# A Nanobody on the Face of a Single-Stranded DNA-Binding Protein

## The surface beneath the binder

The surface considered here is a mixed one: a short helix offering leucine, threonine and serine, a neighboring loop with an acidic residue, an arginine on a nearby strand, and a tail rich in proline and aromatic character. It belongs to a single-stranded DNA-binding protein from a Saprospiraceae bacterium, a member of a family that coats and protects exposed DNA strands. The binder is a nanobody, which reaches its target mainly through three loops, CDR1, CDR2 and CDR3.

Target sequence: MKNLVNRVQLIGHLGKDAEAIDVGNGKRLAKVTLATNNTYYGKDGNKIENTDWHNLVAWGKTAELMTSLGTKGSKMAVSGKISTRHYEDKEGVKKYITEIIVDEFMMVGEKIQKPF

Starting nanobody sequence: QVQLVESGGGSVQAGGSLRLSCAASGQTFLLYLMGWFRQAPGKEREGVAALYKYDGSTYYADSVKGRFTVSLDNAKNTVYLQMNSLKPEDTALYYCAAVTRREYLRRPDNKYAYWGQGTQVTVSA

Structure prediction before any mutation:
């Protein structure tokens, strides 16, 4: 049963190739951005497009699969939870970052290509 | 990044069976496609069977459909080709091949980036 307290579902396009890295203790991490497009019409009837960028984070097998399947420009549907954390940069300034911790994803709209 | 080693080739009479194995090592979690190709003397290399690693779906050349089965053992990182009802026309050097999705989409002519050295299959009449 899924918890509705913190749930995010998005469909968008990857901003870069997803890459998994080892972060110690056998843990595997993938980070990638996802662009979601929003279209509406202004007062004059002209088309306005807005793009929001989301930070995706995946761990373990999800990170491995995302790296295996996710290339720049690929359309992806994700489900996960939102997490905001802070850190200090080299100058001691507190920074905030909002990430989506991916639970599940699927590639969207791709045809199965013949392998030969 | 990925190494492939084939085994299981040999000689068999028509109607017989063989099972080829391909052990993969290295960064195998990156692999998108794994498959088998063959090349007979004087002919171009041709695809035989392939498997999509992420969902296990398979694809076969028409000439081997119903006779050959490709499968994957994820725990051993090994892909198999079960070859039944063999014919003299199946005589060839059989290669294991694999590719990541990123490499596949960059579209080299052969599309597969990693290749084994091949294992000979000879089917006598």
């Amino acid at each position: 049963m899924k918890n509705l307290v913190n749930r995010v579902q998005l469909i968008g396009h990857l901003g870069k190739d997803a890459e998994a890295i080892d972060v110690g203790n056998g843990k595997r991490l993938a980070k990638v951005t996802l662009a979601t497009n929003n279209t509406y019409y202004g007062k004059d009837g002209n088309k306005i497009e807005n793009t929001d960028w989301h930070n995706l984070v995946a761990w373990g097998k999800t990170a491995e699969l995302m790296t295996s399947l996710g290339t720049k420009g690929s359309k992806m549907a994700v489900s996960g939870k939102i997490s905001t954390r802070h850190y200090e940069d080299k100058e001691g300034v507190k920074k905030y970052i909002t990430e989506i911790i991916v639970d599940e994803f699927m590639m969207v709209g791709e045809k199965i290509q013949k392998p030969f | 990044q990925v190494q492939l080693v084939e085994s299981g080739g040999g000689s068999v009479q028509a109607g017989g069976s063989l099972r080829l194995s391909c052990a993969a090592s290295g960064q195998t979690f990156l692999l998108y496609l794994m498959g088998w190709f063959r090349q007979a003397p004087g002919k171009e290399r041709e695809g035989v069977a392939a498997l999509y690693k992420y969902d296990g779906s398979t694809y076969y050349a028409d000439s081997v459909k119903g006779r050959f089965t490709v499968s994957l053992d994820n725990a051993k990182n090994t892909v198999y080709l079960q070859m039944n009802s063999l014919k003299p026309e199946d005589t060839a050097l059989y290669y294991c091949a694999a590719v990541t999705r990123r490499e596949y989409l960059r579209r080299p002519d052969n599309k597969y980036a990693y290749w084994g050295q091949g294992t000979q299959v000879t089917v006598s009449a």

Residues are numbered sequentially along each chain as shown, not by an antibody scheme. The structures and the outcomes alike were computed, not measured: each mutant was judged by how a structure prediction model rated its interface against that of the best design so far. Whether any of these nanobodies really binds is unknown.

In the starting model, CDR1 lay over target Arg28 and the helix around Leu69, CDR2 met the tail from Ile112 to Phe116, and CDR3 ran between Asp17 and the tail.

## Arg28, Asp17 and the tail

The first mutant carried tyrosine in place of Phe29 in CDR1 and phenylalanine in place of Leu105 in CDR3. Together they were predicted to leave the binder's hold on the target looser than in the starting design, which was retained. Phe29 had packed against target Ala20, Arg28 and Glu64, while Leu105 had only grazed Thr71. Neither new side chain was placed reliably. The hydroxyl that tyrosine adds may suit this packed site poorly, but the pair does not show which substitution mattered.

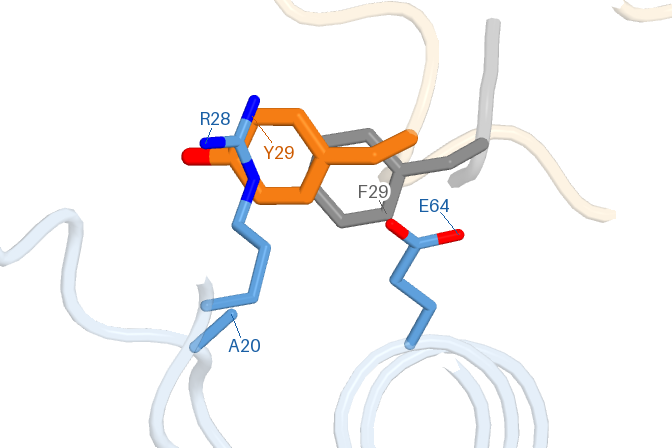
Tyrosine (orange) in place of Phe29 (gray), with target Ala20, Arg28 and Glu64 in blue. In every panel, a dashed line is a polar contact in that particular model; some don't hold up in repeat predictions, and the text doesn't count them.

The next mutant had methionine in place of Tyr52 in CDR2. Incorporating it was predicted not to alter affinity appreciably, and the starting design stayed the reference. Tyr52 had packed on target Ile112 and Pro115 and hydrogen-bonded to the backbone of Gln113; methionine kept only the packing on Ile112. Elsewhere, binder Tyr32 gained a hydrogen bond to target Glu110, and Tyr59 exchanged Phe116 for Ile112. Methionine is itself nonpolar, which may be why the contact with Ile112 survived.

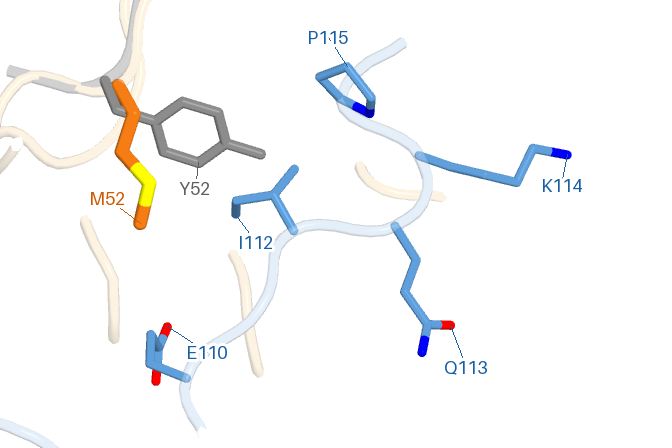
Methionine in place of Tyr52, near target Glu110, Ile112, Gln113, Lys114 and Pro115.

Tyrosine in place of Arg102, in CDR3, came next. The computed binding verdict was worsened, and the substitution was not kept. Arg102 had formed a salt bridge with target Asp17, packed on Asp17 and Thr71, and hydrogen-bonded to the backbone of Ala18. The tyrosine had no dependable position. A likely reason is that it carries no positive charge to pair with Asp17.

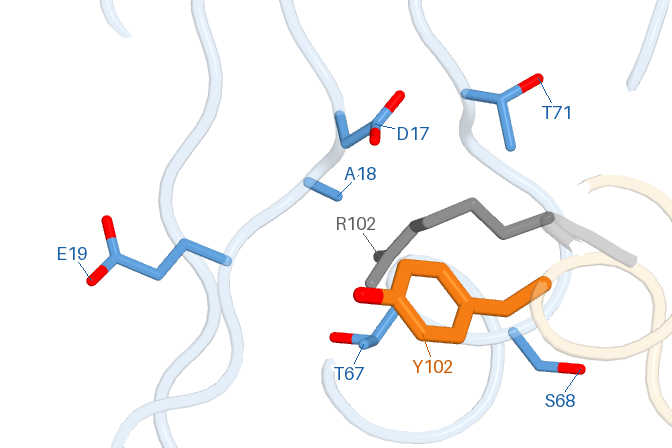
Tyrosine in place of Arg102, near target Asp17, Ala18, Glu19, Thr67, Ser68 and Thr71.

Two hydroxyl groups were removed in the following mutant: phenylalanine in place of Tyr59 in CDR2, and phenylalanine in place of Tyr112 in CDR3. The predicted hold on the target was about as it was, and neither substitution was carried forward. At position 59 the ring kept its packing on target Lys114 and Pro115, exchanging Phe116 for Ile112. At position 112 a hydrogen bond to the backbone of Pro115 gave way to packing on that same proline. Both replacements remained aromatic, which probably preserved much of the contact.

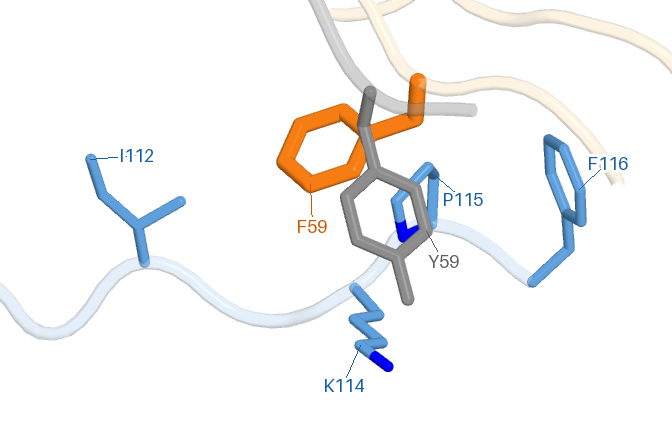
Phenylalanine in place of Tyr59, near target Ile112, Lys114, Pro115 and Phe116.

## The helix at Thr67 and Ser68

Methionine in place of Leu30, in CDR1, was the next substitution. It was predicted to boost affinity, and it was carried forward in a new best design so far. Leu30 had made only marginal contact with target Thr67 and Ser68; Met30 packed against both. The longer, still nonpolar side chain plausibly covers this part of the helix more fully.

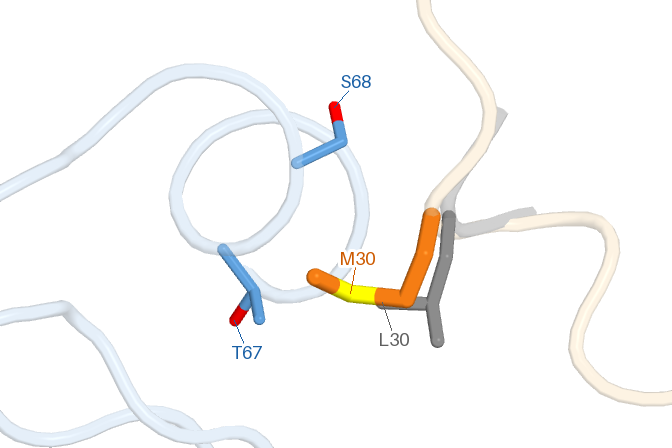
Methionine in place of Leu30, near target Thr67 and Ser68.

On that new background, a mutant combined methionine in place of Tyr52 with threonine in place of Arg102. The modelled binding verdict was severely worsened, and Met30 alone remained the accepted change. Tyr52 had been packing on target Lys111, Ile112 and Pro115 and bonding to the backbone of Ile112. Arg102 had held Asp17 through its salt bridge and reached the backbones of Ala18 and Thr67. Neither replacement settled into a confident position. Threonine, being uncharged, could not restore the pairing with Asp17, though the share of the loss due to each substitution is unresolved.

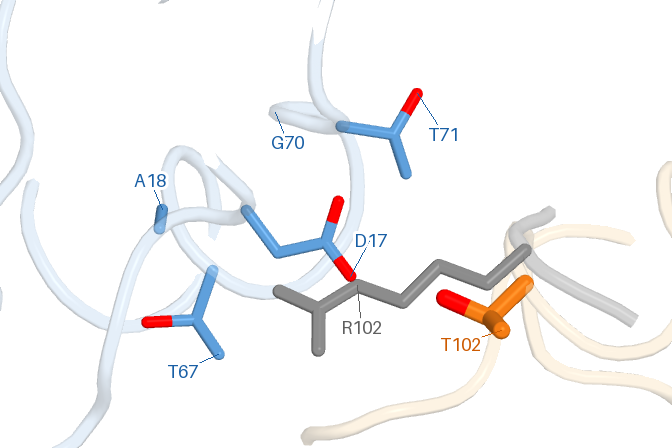
Threonine in place of Arg102, near target Asp17, Ala18, Thr67, Gly70 and Thr71.

Glutamine in place of Met30 returned to the CDR1 position just altered. The hold on the target was predicted to be looser than in the best design so far, so Met30 stayed. Glutamine still packed on target Thr67 but no longer on Ser68. Binder Leu31 gained a backbone hydrogen bond to Ser68, and Tyr104 and Leu105 picked up packing on the tail, while Arg102 lost its bond to the backbone of Ala18. Glutamine's greater polarity may make it a poorer packing partner here.

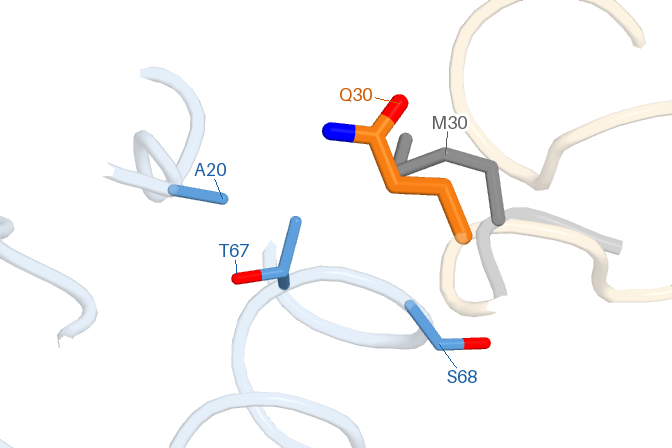
Glutamine in place of Met30, near target Ala20, Thr67 and Ser68.

## Beneath CDR2, from the tail to Leu69

Proline in place of Ala50, at the base of CDR2, was tried next. Incorporating it was predicted to reduce affinity greatly, and alanine was retained. The local contacts do not explain this, since both residues packed on target Pro115 and Phe116. Changes appeared farther away: Met30 lost Ser68, Tyr52 lost Ile112 and Arg102 lost Thr71, against a few gains in CDR1 and CDR3. Those losses may have contributed, but the cause remains open.

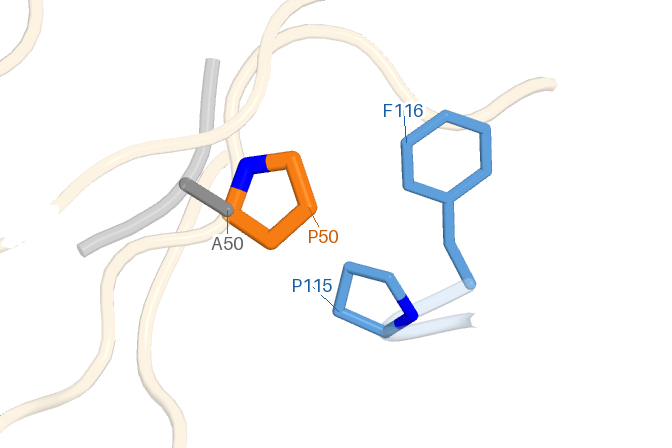
Proline in place of Ala50, near target Pro115 and Phe116.

A further mutant joined tryptophan in place of Phe29 to glycine in place of Tyr104. The computed verdict on binding was again badly worsened, and both original residues were kept. Phe29 had packed on target Ala20, Arg28, Glu64 and Thr67, and Tyr104, in CDR3, on Ile112. Neither substitute was confidently placed. Tryptophan is larger than phenylalanine and glycine has no side chain to pack, so either change could have done harm; the pair cannot separate them.

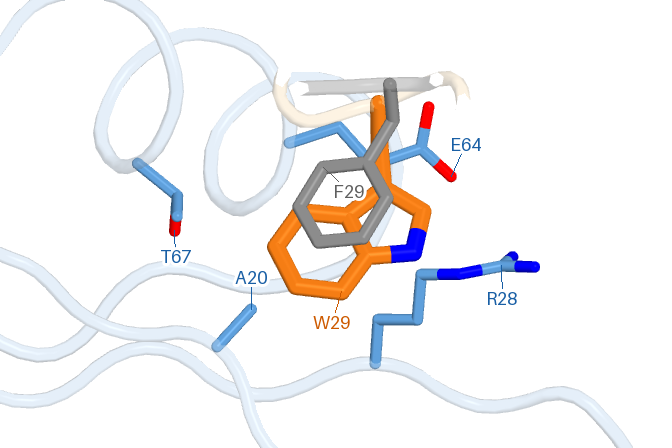
Tryptophan in place of Phe29, near target Ala20, Arg28, Glu64 and Thr67.

Glutamate in place of Tyr54 altered the CDR2 side chain resting on target Leu69. It was predicted to leave the hold on the target far looser than in the best design so far, and was set aside. The aromatic packing on Leu69 had no reliable successor. A charged carboxylate is probably a poor match for a leucine that had been covered by an aromatic ring.

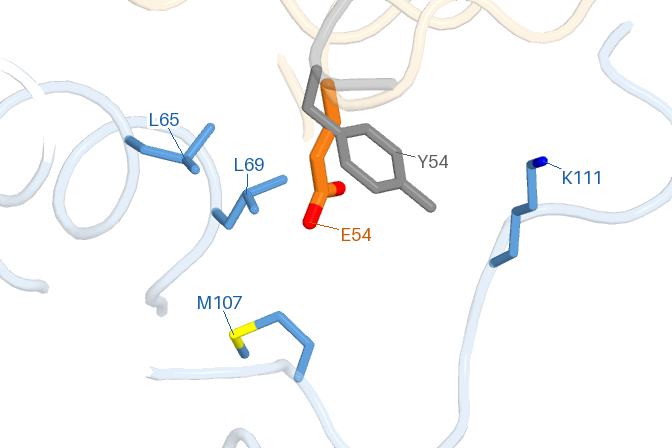
Glutamate in place of Tyr54, laid onto the earlier design's pose, near target Leu65, Leu69, Met107 and Lys111.

The same position changed again in a mutant with histidine in place of Tyr54 and aspartate in place of Arg102. This combination was expected to reduce affinity greatly, and neither residue was adopted. Tyr54's packing on Leu69 and Arg102's network around Asp17 both lacked a confident replacement. Aspartate reverses the charge facing target Asp17, so repulsion is a reasonable suspicion, but histidine's part is not isolated.

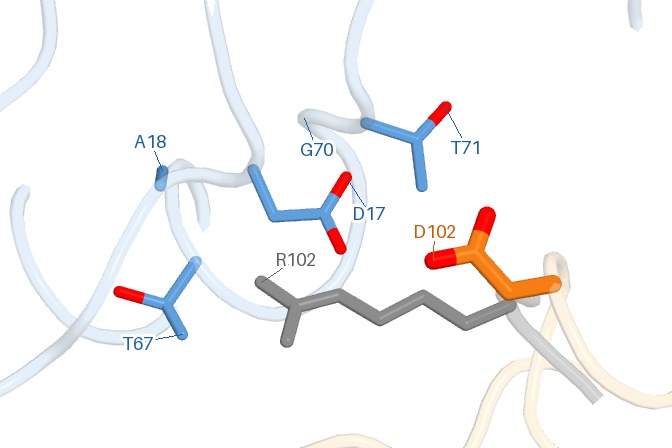
Aspartate in place of Arg102, laid onto the earlier design's pose, near target Asp17, Ala18, Thr67, Gly70 and Thr71.

## CDR3 between Leu69 and Glu110

Next came serine in place of Asp55 in CDR2 together with lysine in place of Arg101 in CDR3. The predicted binding verdict was improved, and both substitutions joined Met30 in a new best design so far. Asp55 gave up a salt bridge with target Lys111, and Ser55 made no steady contact. Lys101 kept Arg101's packing on Leu69 and hydrogen bond to its backbone, lost the hydrogen bonds to Thr71 and Ser74, and gained packing on Thr71 and a salt bridge with Glu110. That new pairing of opposite charges may have helped, but the two substitutions were not tested apart.

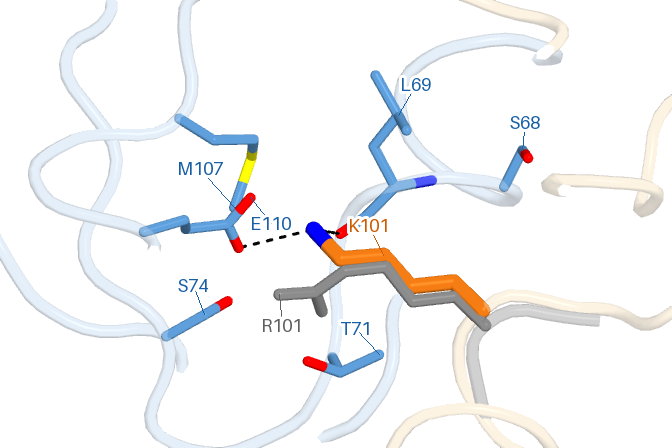
Lysine in place of Arg101, near target Ser68, Leu69, Thr71, Ser74, Met107 and Glu110.

Proline in place of Lys101 was then combined with arginine in place of the binder's own Lys111, also in CDR3. The modelled hold on the target became much looser than before, and both lysines stayed. Lys101 had offered its salt bridge and its contacts with Leu69 and Thr71, whereas binder Lys111 had no steady target contact. Neither new residue was placed with confidence. Proline cannot supply the charge that paired with Glu110, a plausible cause, although arginine's effect is not separated.

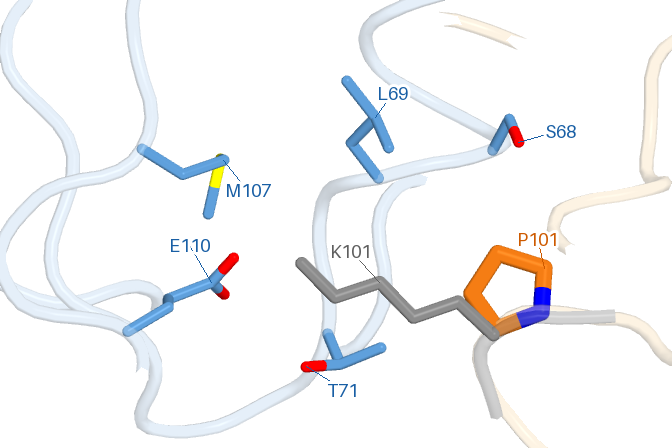
Proline in place of Lys101, laid onto the earlier design's pose, near target Ser68, Leu69, Thr71, Met107 and Glu110.

## Arg28, Asp17 and the tail again

Aspartate in place of Phe29 was predicted to reduce affinity greatly, and phenylalanine was retained. Phe29 had packed on target Ala20, Arg28, Glu64 and Thr67, with its backbone bonded to Ser68. Aspartate formed a salt bridge with Arg28 but kept none of that packing, and the backbone bond from Met30 to Ser68 and a bond from Arg102 to the backbone of Thr67 also disappeared. One new charge pair apparently did not repay the loss of a large nonpolar ring.

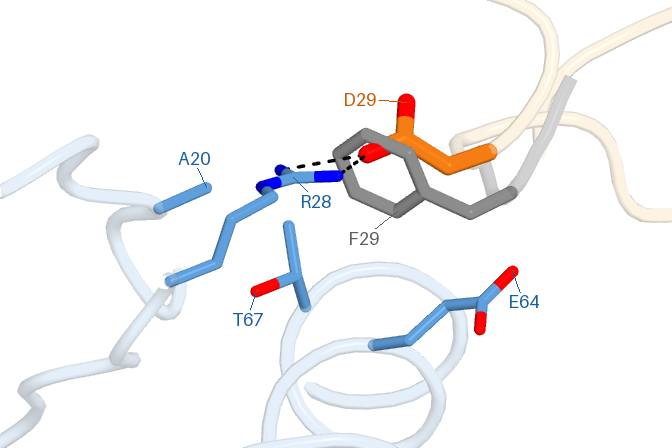
Aspartate in place of Phe29, near target Ala20, Arg28, Glu64 and Thr67.

Another pair put lysine in place of Ala50 and leucine in place of Lys101. The computed binding verdict was heavily worsened, and neither entered the best design so far. Ala50's packing on target Pro115 and Phe116 and Lys101's contacts with Leu69, Thr71 and Glu110 had no confident counterparts. Lysine is far bulkier than alanine, and leucine cannot pair with Glu110; either may have mattered.

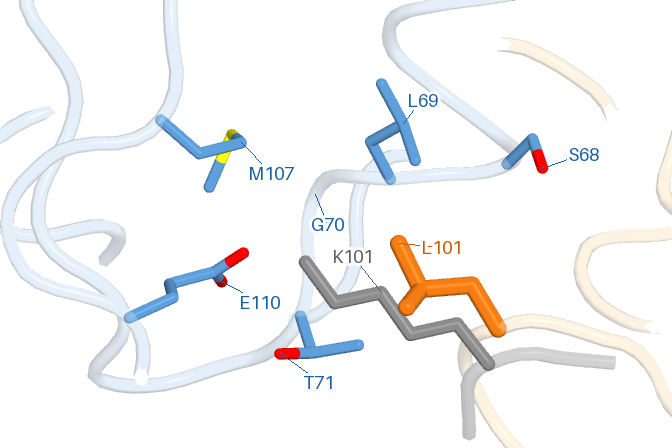
Leucine in place of Lys101, laid onto the earlier design's pose, near target Ser68, Leu69, Gly70, Thr71, Met107 and Glu110.

Lysine in place of Arg102 preserved the positive charge at that position. Even so, the hold on the target was predicted to be looser, and arginine was kept. Lysine still packed on target Asp17, but the salt bridge, the packing on Thr71 and the bonds to the backbones of Ala18 and Thr67 were gone. Backbone bonds from Phe29 and Met30 to Ser68 were lost too. Positive charge alone, it seems, was not enough here.

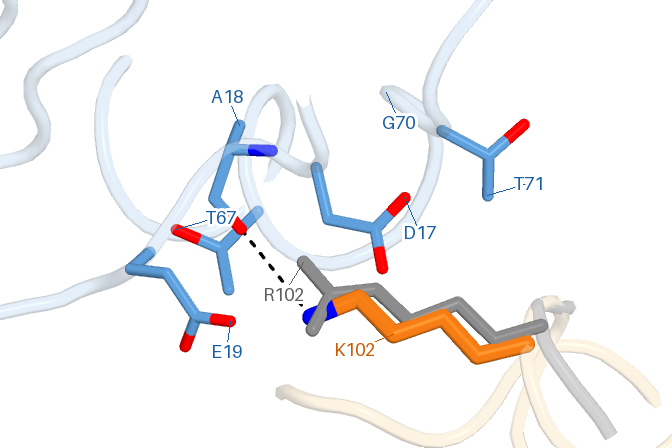
Lysine in place of Arg102, near target Asp17, Ala18, Glu19, Thr67, Gly70 and Thr71.

The last mutant had phenylalanine in place of Tyr112, this time alone. Incorporating it was predicted to leave affinity essentially unaltered, and tyrosine stayed. As before, a hydrogen bond to the backbone of target Pro115 was exchanged for packing on that residue. The aromatic ring common to both side chains may account for the even result.

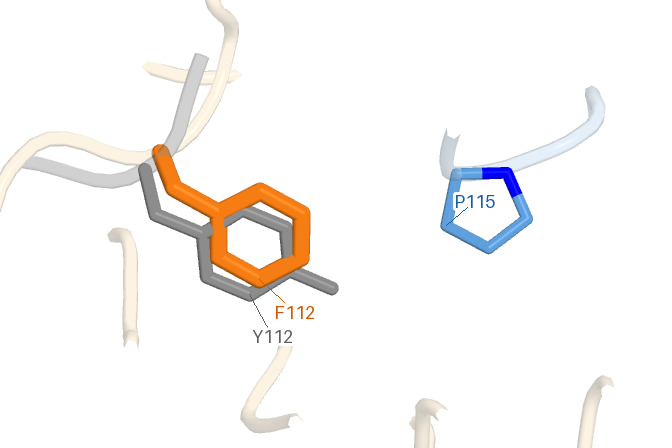
Phenylalanine in place of Tyr112, near target Pro115.

The best design overall therefore carried Met30, Ser55 and Lys101, and was predicted to be far better than the starting nanobody, with moderate confidence in its modelled interface.

Final nanobody sequence: QVQLVESGGGSVQAGGSLRLSCAASGQTFMLYLMGWFRQAPGKEREGVAALYKYSGSTYYADSVKGRFTVSLDNAKNTVYLQMNSLKPEDTALYYCAAVTKREYLRRPDNKYAYWGQGTQVTVSA

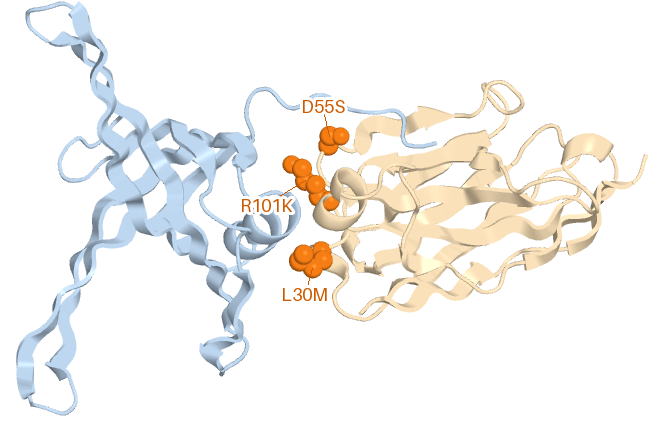
The whole final complex, with the target in pale blue, the binder in pale orange and the side chains that differ from the start as orange spheres.

## What this surface asks of a binder

The predictions favor an arginine at binder position 102, facing target Asp17. Tyrosine and lysine each did worse alone, and threonine and aspartate did so in combinations. The site appears to call for positive charge together with arginine's wider set of contacts.

At position 29, over Ala20, Arg28 and Glu64, phenylalanine is favored. Aspartate was strongly disfavored by itself; tyrosine and tryptophan also fared worse, but only alongside other substitutions. Next to it, position 30 favors the nonpolar methionine over both leucine and glutamine for covering Thr67 and Ser68.

Position 54 favors tyrosine against Leu69. Glutamate is best avoided there, while histidine's own effect is unknown. Lysine at position 101 can reach Leu69, Thr71 and Glu110, and it arrived in an improved pair with Ser55; proline and leucine came with large predicted losses, though always beside a second change. Small alanine is favored at position 50, where proline was poor alone and lysine poor in a pair.

The tail appears more forgiving of some changes. Phenylalanine could stand in for Tyr112, and apparently for Tyr59 in a pair, with little predicted effect, so an aromatic ring seems to matter more there than the hydroxyl. Methionine at position 52 was neutral in the starting design, but its later appearance beside threonine at position 102 leaves its tolerance in the improved design unsettled. Positions 104 and 105 were changed only in company, so their own preferences remain open.